# Replacements in an antibody Fv against a Thermotoga DUF234 protein

The starting design is an antibody Fv that cannot be placed reliably on its target, a DUF234 domain-containing protein from Thermotoga. All structures and outcomes here are computed, not measured.

Target: MYVCKHCGSAMNKDVEIDIVGIKGNTLYVGECKWSNKKIDVRVLDRLRSKVPYLLKDLQVDNLSVVYYLFSRSGFDGLKETEEVKLVELKDLFR

Starting design: VH: QVQLQQPGTELVNPGASLKMSCKTSGYGSTDNLIHWVKQTPGQGLEWIGAILMFNDSSSYSQKFKGKATLTTDTSSSTAYMQLSSLTSEDSAVYYCAREHDDYLDYWGQGTSVTVSS VL: QIVLTQSPSSLAVSVGEKVTLSCKSSQSLYDDDENRNLLAWYQQKSGRSPKLLLHWASTRASGVPDRFTGSGSGTDFTLTISSVKAEDLAVYYCQQTYTAKYTFGGGTKLEIK

This is the structural model for those sequences.
Amino acid sequence: MYVCKHCGSAMNKDVEIDIVGIKGNTLYVGECKWSNKKIDVRVLDRLRSKVPYLLKDLQVDNLSVVYYLFSRSGFDGLKETEEVKLVELKDLFR
Amino acid sequence: QVQLQQPGTELVNPGASLKMSCKTSGYGSTDNLIHWVKQTPGQGLEWIGAILMFNDSSSYSQKFKGKATLTTDTSSSTAYMQLSSLTSEDSAVYYCAREHDDYLDYWGQGTSVTVSS
Amino acid sequence: QIVLTQSPSSLAVSVGEKVTLSCKSSQSLYDDDENRNLLAWYQQKSGRSPKLLLHWASTRASGVPDRFTGSGSGTDFTLTISSVKAEDLAVYYCQQTYTAKYTFGGGTKLEIK
């Protein structure tokens, strides 16, 4: 999975996603935040809202979606699940 | 047109539980974070919590942990709040509101809850 | 928890007067990622739901008259009504959105003499 930007154009919106990758039948999308503010549910909500535009631009369907959130300052009120992965940036440098 | 529909009035007995609804319509999936706010008559606004419909991730004010439980039914675009072990201190108007980019731009009309003695 | 303190708790003014309402936060509401202050102002008329006036401290919501302006940064914020109208009779609340655990100020009741 590689870091990339993707701008979707469907339905009159410009959409930007920090990380996009496909492996098998799974779409991986991610957001990276370098803020002093913790990532909370609002970031996940905004990321999820971008996926329909991405799928239209890629012209694919029936993909499972996994969300990655990368935070400098941690997370507030979010729980990891099979579909949502929470990564603190300090953990990338181990 | 964005709408958040709430029942207008609920009269309940002390000790009971009450589950109230907030049906959303008129907007896309981009704004699925629903907040709940309590207002006691003649007093200010108290934030209760919020819930994200897709993920069921929720956040609560410390004061309302154990009192309020937030759930969703995404198939009907409805958010719910359940209040447990009702007392007269729970008599209030309860609003739901949708979040857009870090602010609450649309509010329901409120559910007036009265806990009888 | 972020505490918002509004002052005054109430005031009465005549139509046409300038009004300044204060909201002070227990910590900075400045978001260095987006370069904005995460504070909103709401108006609530008796018997009605709150209505968004301003977001990000100073951005007017759609349809809000120019007489409502917001200012301030960090911990100190103000709502100014440049020339009060009779219809501005309401309670005004500030709200922080810096964290996902939102808090409201205690409100300022504006009365018209």
């Amino acid at each position: 999975m590689y870091v990339c930007k993707h701008c979707g154009s469907a339905m009159n919106k410009d959409v930007e996603i920090d990380i996009v990758g496909i492996k098998g039948n799974t779409l991986y999308v991610g957001e990276c935040k370098w803020s002093n503010k913790k990532i909370d549910v609002r970031v996940l909500d905004r990321l999820r809202s971008k996926v329909p535009y991405l799928l239209k631009d890629l012209q694919v369907d029936n993909l499972s979606v996994v969300y990655y959130l990368f935070s400098r300052s941690g997370f507030d009120g979010l729980k990891e699940t099979e579909e949502v992965k929470l990564v603190e940036l300090k953990d990338l440098f181990r | 047109q964005v709408q958040l529909q709430q029942p207008g009035t609920e009269l309940v007995n002390p000790g009971a539980s009450l589950k109230m609804s907030c049906k959303t319509s008129g907007y896309g999936s981009t704004d699925n974070l629903i907040h709940w706010v309590k207002q006691t008559p003649g007093q200010g606004l108290e934030w209760i919590g919020a819930i994200l419909m897709f993920n069921d991730s929720s956040s609560y004010s410390q004061k309302f942990k154990g009192k309020a439980t937030l759930t969703t039914d995404t198939s009907s675009s409805t958010a719910y709040m359940q209040l447990s072990s009702l007392t007269s201190e729970d008599s209030a108007v309860y609003y739901c509101a949708r979040e857009h980019d870090d602010y609450l731009d649309y509010w329901g009309q409120g559910t007036s809850v009265t806990v009888s003695s | 928890q972020i505490v918002l303190t509004q002052s005054p708790s109430s005031l009465a003014v005549s139509v046409g007067e300038k009004v300044t309402l204060s909201c002070k936060s227990s910590q900075s509401l400045y978001d260095d990622d987006e370069n904005r202050n995460l504070l909103a102002w709401y108006q609530q008329k008796s018997g009605r739901s709150p209505k968004l006036l301003l977001h990000w401290a100073s951005t007017r919501a759609s349809g809000v008259p120019d007489r409502f302006t917001g200012s301030g940064s960090g911990t100190d914020f103000t709502l100014t009504i440049s020339s009060v109208k009779a219809e501005d009779l309401a309670v005004y609340y500030c709200q922080q959105t810096y964290t996902a655990k939102y808090t409201f100020g205690g409100g300022t009741k504006l009365e018209i003499k």

Numbering runs sequentially along each chain, not by an antibody scheme. Each step is compared with the reference, the best design so far.

## Step 1: heavy-chain N32D, N55R and E99Q

Q: Is this variant predicted to bind more tightly than the reference?

A: No, predicted binding is essentially unchanged. R55 in CDR-H2 rests against target R48, but Q99 in CDR-H3 only grazes target R42, and D32 in CDR-H1 finds no lasting partner. The starting design stays the reference.

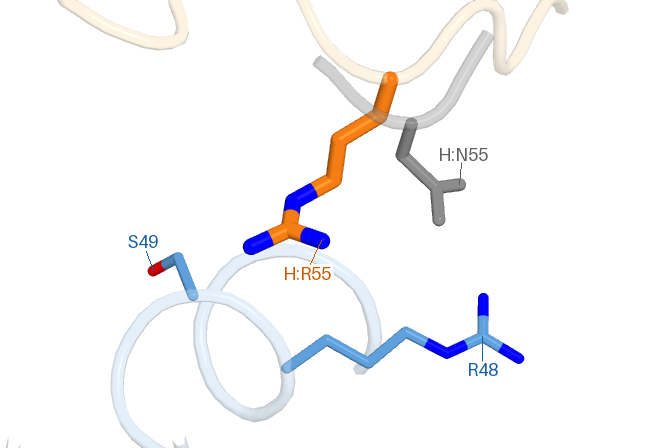
Heavy-chain N55R near target R48 and S49, with the old binder overlaid on the new pose, the old side chain gray, the new one orange and target residues blue. These views use one predicted model apiece and draw its polar contacts as dashes; a bond that most other predictions lack is treated as absent in the text.

## Step 2: heavy-chain L33V and F54L, light-chain D33L

Q: What do these replacements do to predicted affinity?

A: They lower it and are dropped. Hydrophobic side chains shrink in CDR-H1 and CDR-H2, and CDR-L1 loses a charge. Neither design has a reliable pose, so contacts cannot explain the loss.

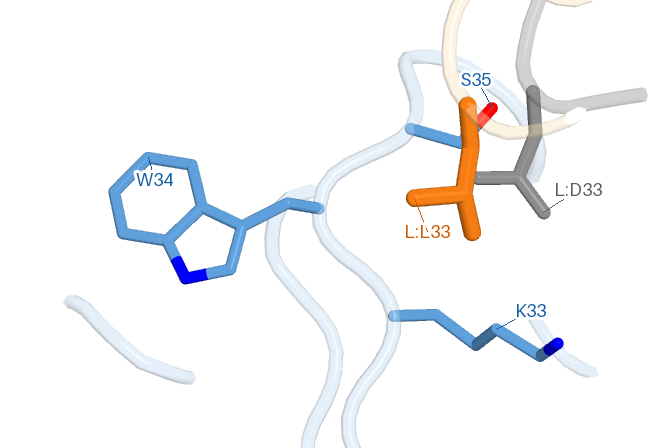
Light-chain D33L with target K33, W34 and S35.

## Step 3: heavy-chain D102N

Q: Does D102N outperform the reference in modelled binding?

A: No, it is on par and is not kept. The neutral amide in CDR-H3 only brushes target R42.

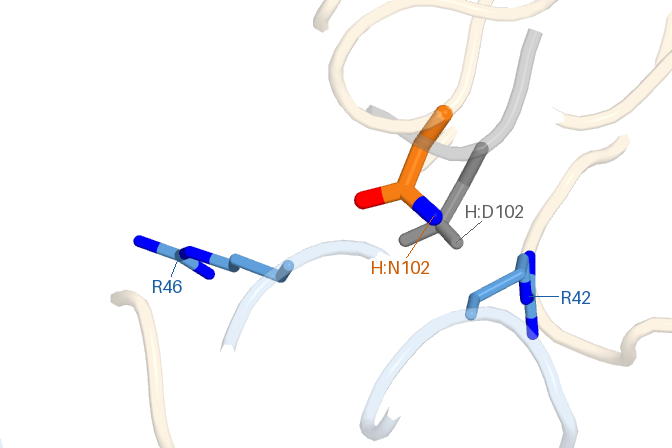
Heavy-chain D102N with target R42 and R46.

## Step 4: heavy-chain F54M and D102E

Q: Is this variant predicted to bind worse than the reference?

A: No, they are comparable. With a flexible methionine in CDR-H2 and a longer acid in CDR-H3, the pose remains uncertain. The reference stands.

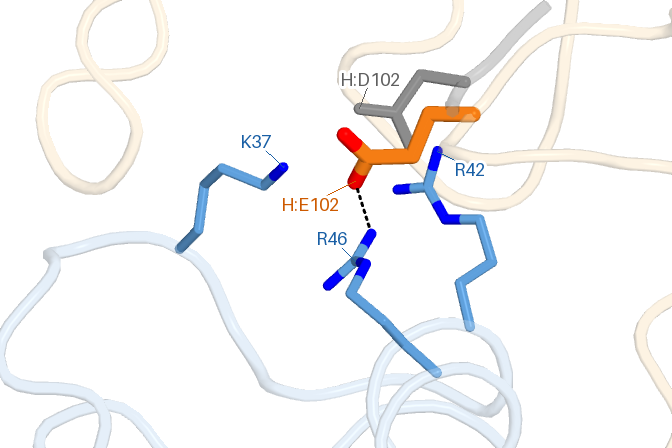
Heavy-chain D102E with target K37, R42 and R46.

## Step 5: heavy-chain E99D

Q: Is E99D expected to make the binder engage the target more strongly?

A: Yes, and this variant becomes the reference. The CDR-H3 acid keeps its charge but loses a methylene. D99 only skims target R42 and D45, yet the binder now has a defined pose. The shorter side chain may therefore act indirectly, by helping the loop settle.

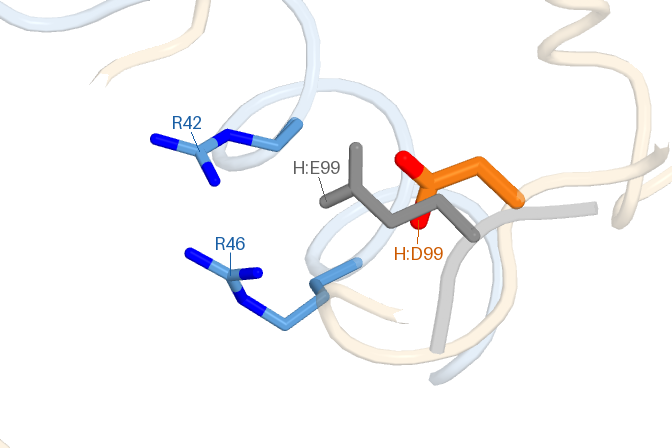
Heavy-chain E99D with target R42 and R46.

## Step 6: heavy-chain D102N

Q: With heavy-chain D99 in place, does D102N tighten predicted binding?

A: No, it is essentially unchanged, and D102 stays. Asparagine still lies against target R42 but gives up the aspartate's salt bridges to R42 and R46. Heavy-chain D101 and light-chain E34 now pair with target R46, which may compensate.

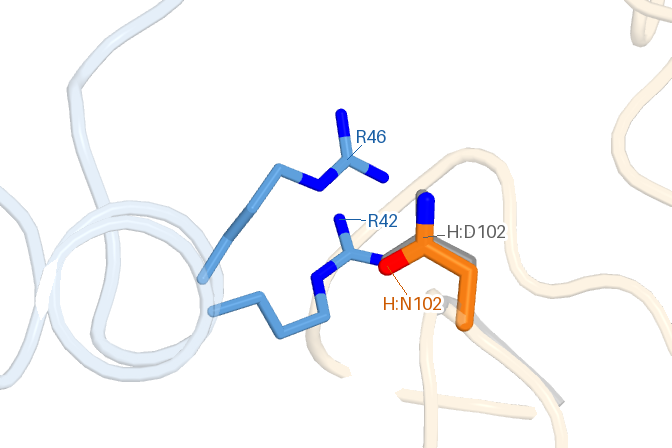
Heavy-chain D102N with target R42 and R46.

## Step 7: heavy-chain N55Y

Q: What does N55Y do to computed affinity?

A: It leaves it about the same and is not kept. Tyrosine preserves the hydrogen bond to the target K79 backbone and adds packing against target L44, L78 and V84. However, neighbouring heavy-chain F54 loses contact with target R48, Y67 and V84, suggesting that one ring gains at the other's expense.

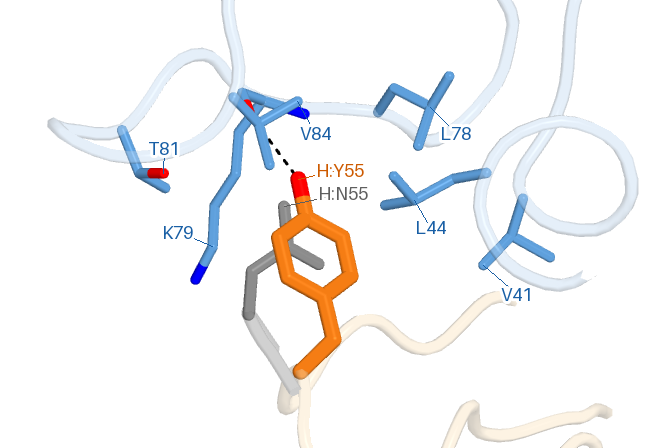
Heavy-chain N55Y with target V41, L44, L78, K79, T81 and V84.

## Step 8: light-chain E34L

Q: Does E34L outperform the reference in predicted binding?

A: No, it is on par, so E34 stays. The CDR-L1 glutamate hardly reaches target K33, whereas leucine leans on target R46. Meanwhile heavy-chain T30 loses contact with target S49, possibly offsetting that gain.

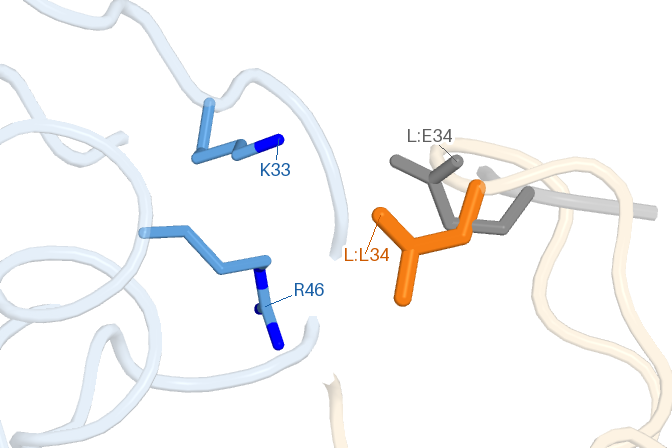
Light-chain E34L with target K33 and R46.

## Step 9: heavy-chain D102N, light-chain Y98L

Q: Is this pair predicted to bind worse than the reference?

A: No, the designs are comparable, and the reference stands. N102 trades its predecessor's salt bridges for a hydrogen bond to target R42, while other binder acids again take up target R46. In CDR-L3, leucine loses the tyrosine's packing against target K37 but keeps the hydrogen bond from its own backbone to target R42, which needs no ring.

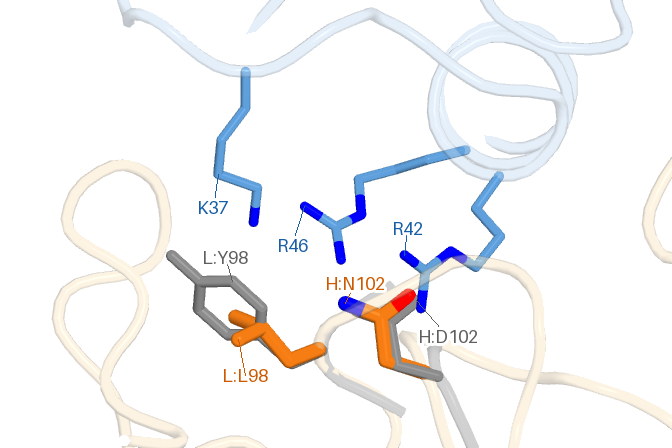
Heavy-chain D102N and light-chain Y98L with target K37, R42 and R46.

## Step 10: heavy-chain S29G, light-chain Y102I

Q: Will these replacements strengthen modelled binding?

A: No, it is about as strong, and neither is kept. In CDR-H1, position 29 loses its backbone hydrogen bond to target R48. In CDR-L3, isoleucine fails to replace the ring lying against target R42. New contacts may make up the difference, including a salt bridge from light-chain E34 to target K33.

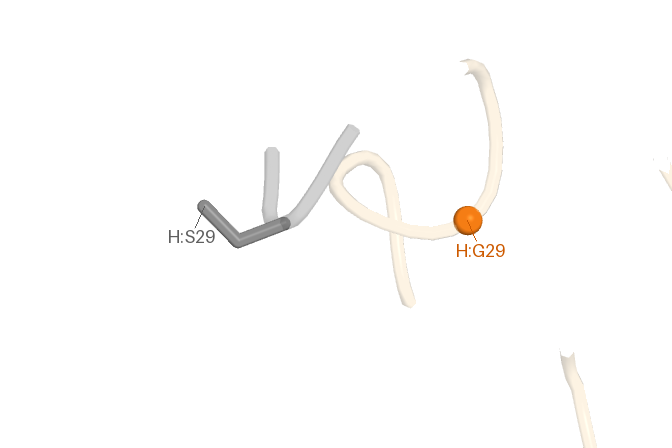
Heavy-chain S29G, with the old binder overlaid on the new pose and no target residue near enough to draw.

## Step 11: heavy-chain F54M and D101N, light-chain K101R

Q: Is this variant predicted to bind more tightly than the reference?

A: Yes, and all three replacements carry forward. In CDR-L3, arginine forms a salt bridge with target D76, which lysine scarcely reached. M54 retains the packing against target L44, R48 and Y67, though not V84, and heavy-chain N101 remains marginal to target R46. Arginine's longer reach plausibly helps, but no replacement is tested alone.

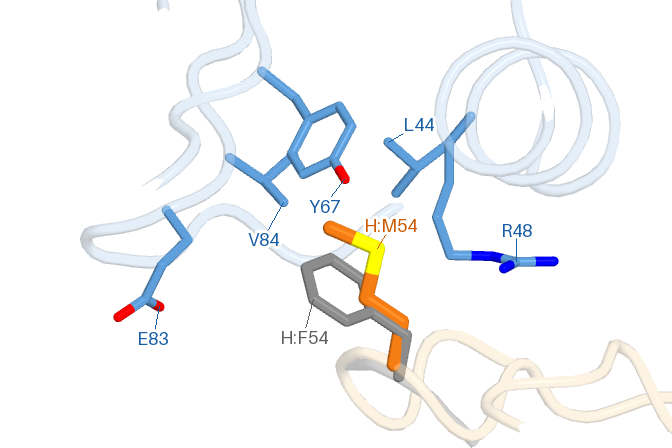
Heavy-chain F54M with target L44, R48, Y67, E83 and V84.

## Step 12: heavy-chain D56E, light-chain T97S

Q: What does this pair do to predicted affinity?

A: It raises it, giving a new reference. In CDR-H2, position 56 loses a faint contact with target K79, while S97 in CDR-L3 keeps its backbone hydrogen bond to target R42. Heavy-chain L52 gains packing against target V41, and light-chain Y98 loses its hydrogen bond to target R42. These shifts do not clearly explain the gain.

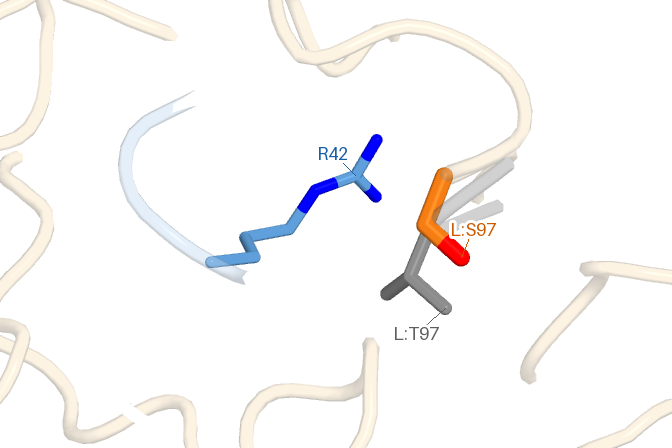
Light-chain T97S with target R42.

## Step 13: heavy-chain L52V and S58T

Q: Does this CDR-H2 variant outperform the reference in computed binding?

A: No, it falls far short and is dropped. Leucine spans V41, L44 and D45 on the target helix, whereas the shorter valine reaches only D45. Position 58 also loses its backbone-to-backbone hydrogen bond with target G77. Both new side chains branch close to the backbone and may disturb the loop's fit, but their effects cannot be separated.

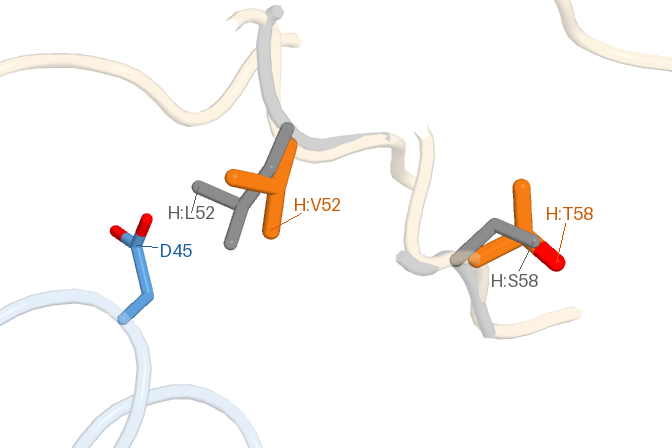
Heavy-chain L52V and S58T with target D45, the old binder overlaid on the new pose.

## Step 14: heavy-chain D31S, S57G and S58G

Q: Is this variant predicted to bind worse than the reference?

A: No, they are comparable, and the reference stands. S31 in CDR-H1 meets target R48 more fully, and G58 keeps the backbone bond to target G77. G57 loses serine's packing against target L78 and its hydrogen bond to the K79 backbone. Heavy-chain E56 may compensate, as it now bonds to that backbone and forms a salt bridge with target R48.

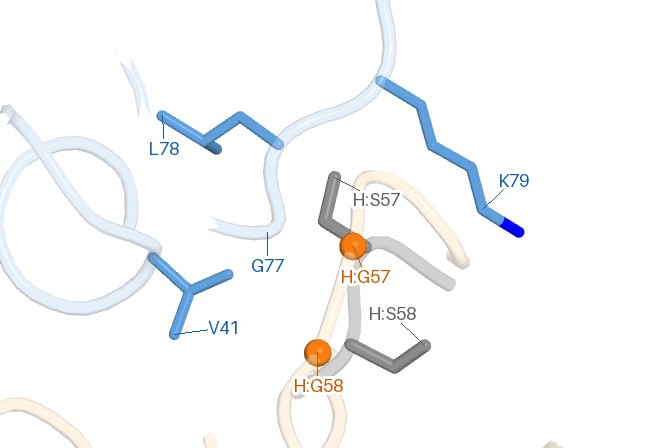
Heavy-chain S57G and S58G with target V41, G77, L78 and K79.

## Step 15: heavy-chain S59T

Q: Is S59T expected to make the binder engage more strongly?

A: Yes, and it carries forward. This CDR-H2 position still only grazes target D76 and G77, but now also brushes target V41. The added methyl may fill a little space there, although such light contact is a thin explanation.

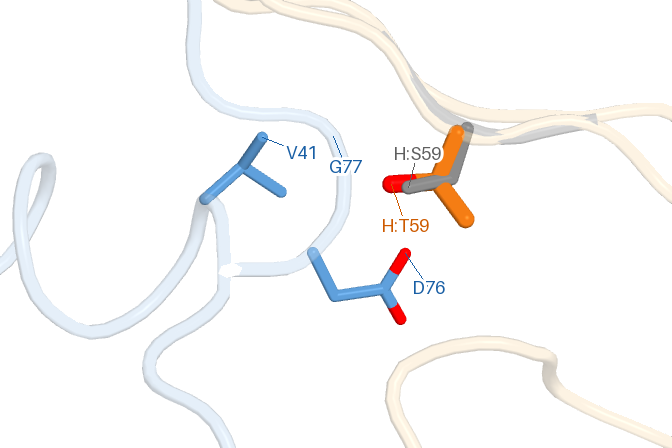
Heavy-chain S59T with target V41, D76 and G77.

## Step 16: heavy-chain S57D

Q: Does S57D tighten predicted binding?

A: No, it is far weaker, so S57 stays. Aspartate loses the packing against target L78 and the hydrogen bond to the K79 backbone. Heavy-chain N32 also lets go of target D45 and R48, and heavy-chain L52 of target V41. Since glycine is tolerated here alongside other replacements, the likely problem is a larger, charged group beside hydrophobic target V41, L44 and L78.

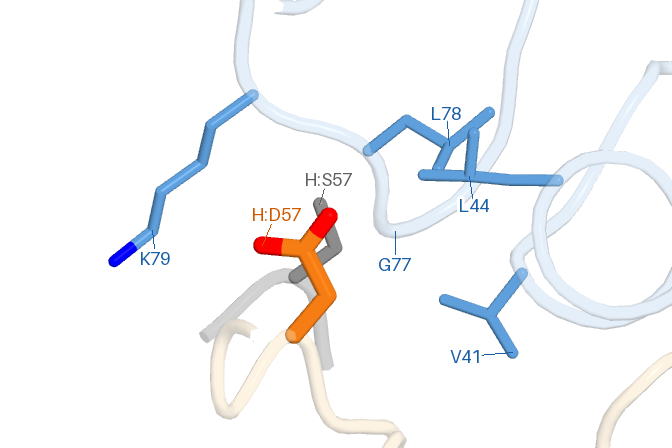
Heavy-chain S57D with target V41, L44, G77, L78 and K79.

## The resulting design

The best design comes from step 15 and is predicted to bind far better than the start. It carries heavy-chain F54M, D56E, S59T, E99D and D101N with light-chain T97S and K101R, and its interface is modelled with confidence.

Final design: VH: QVQLQQPGTELVNPGASLKMSCKTSGYGSTDNLIHWVKQTPGQGLEWIGAILMMNESSTYSQKFKGKATLTTDTSSSTAYMQLSSLTSEDSAVYYCARDHNDYLDYWGQGTSVTVSS VL: QIVLTQSPSSLAVSVGEKVTLSCKSSQSLYDDDENRNLLAWYQQKSGRSPKLLLHWASTRASGVPDRFTGSGSGTDFTLTISSVKAEDLAVYYCQQSYTARYTFGGGTKLEIK

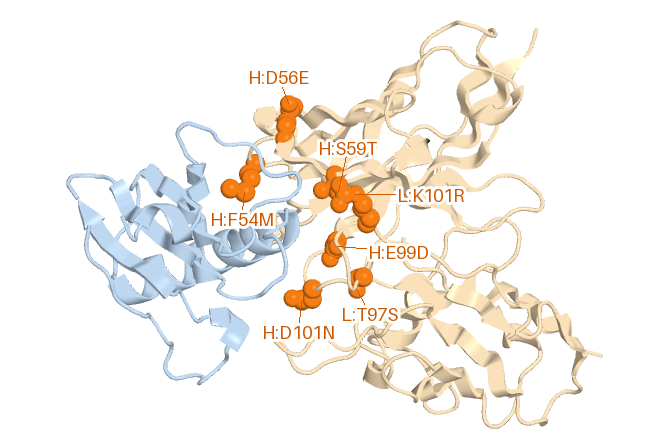
The whole final complex, with the target pale blue, the binder pale orange and side chains that differ from the start as orange spheres.

## What this target wants

The predictions favor hydrophobic CDR-H2 side chains, heavy-chain L52 and M54, over target V41, L44 and Y67. Beside them, compact neutral residues, heavy-chain N55, S57 and S58, hydrogen-bond to the target backbone at G77 and K79. On the target helix, D45 takes hydrogen bonds from heavy-chain N32 and H100, while heavy-chain L33 and light-chain Y102 lie against R42.

Complementary charges complete the modelled interface: light-chain R101 meets target D76, light-chain D31 meets target K37, and heavy-chain D102 meets target R42 and R46, though asparagine serves about as well there. The predictions also favor aspartate at heavy-chain 99 and threonine at heavy-chain 59, despite their light contact. They disfavor aspartate at heavy-chain 57, heavy-chain L52V combined with S58T and, in the starting design, heavy-chain L33V and F54L combined with light-chain D33L.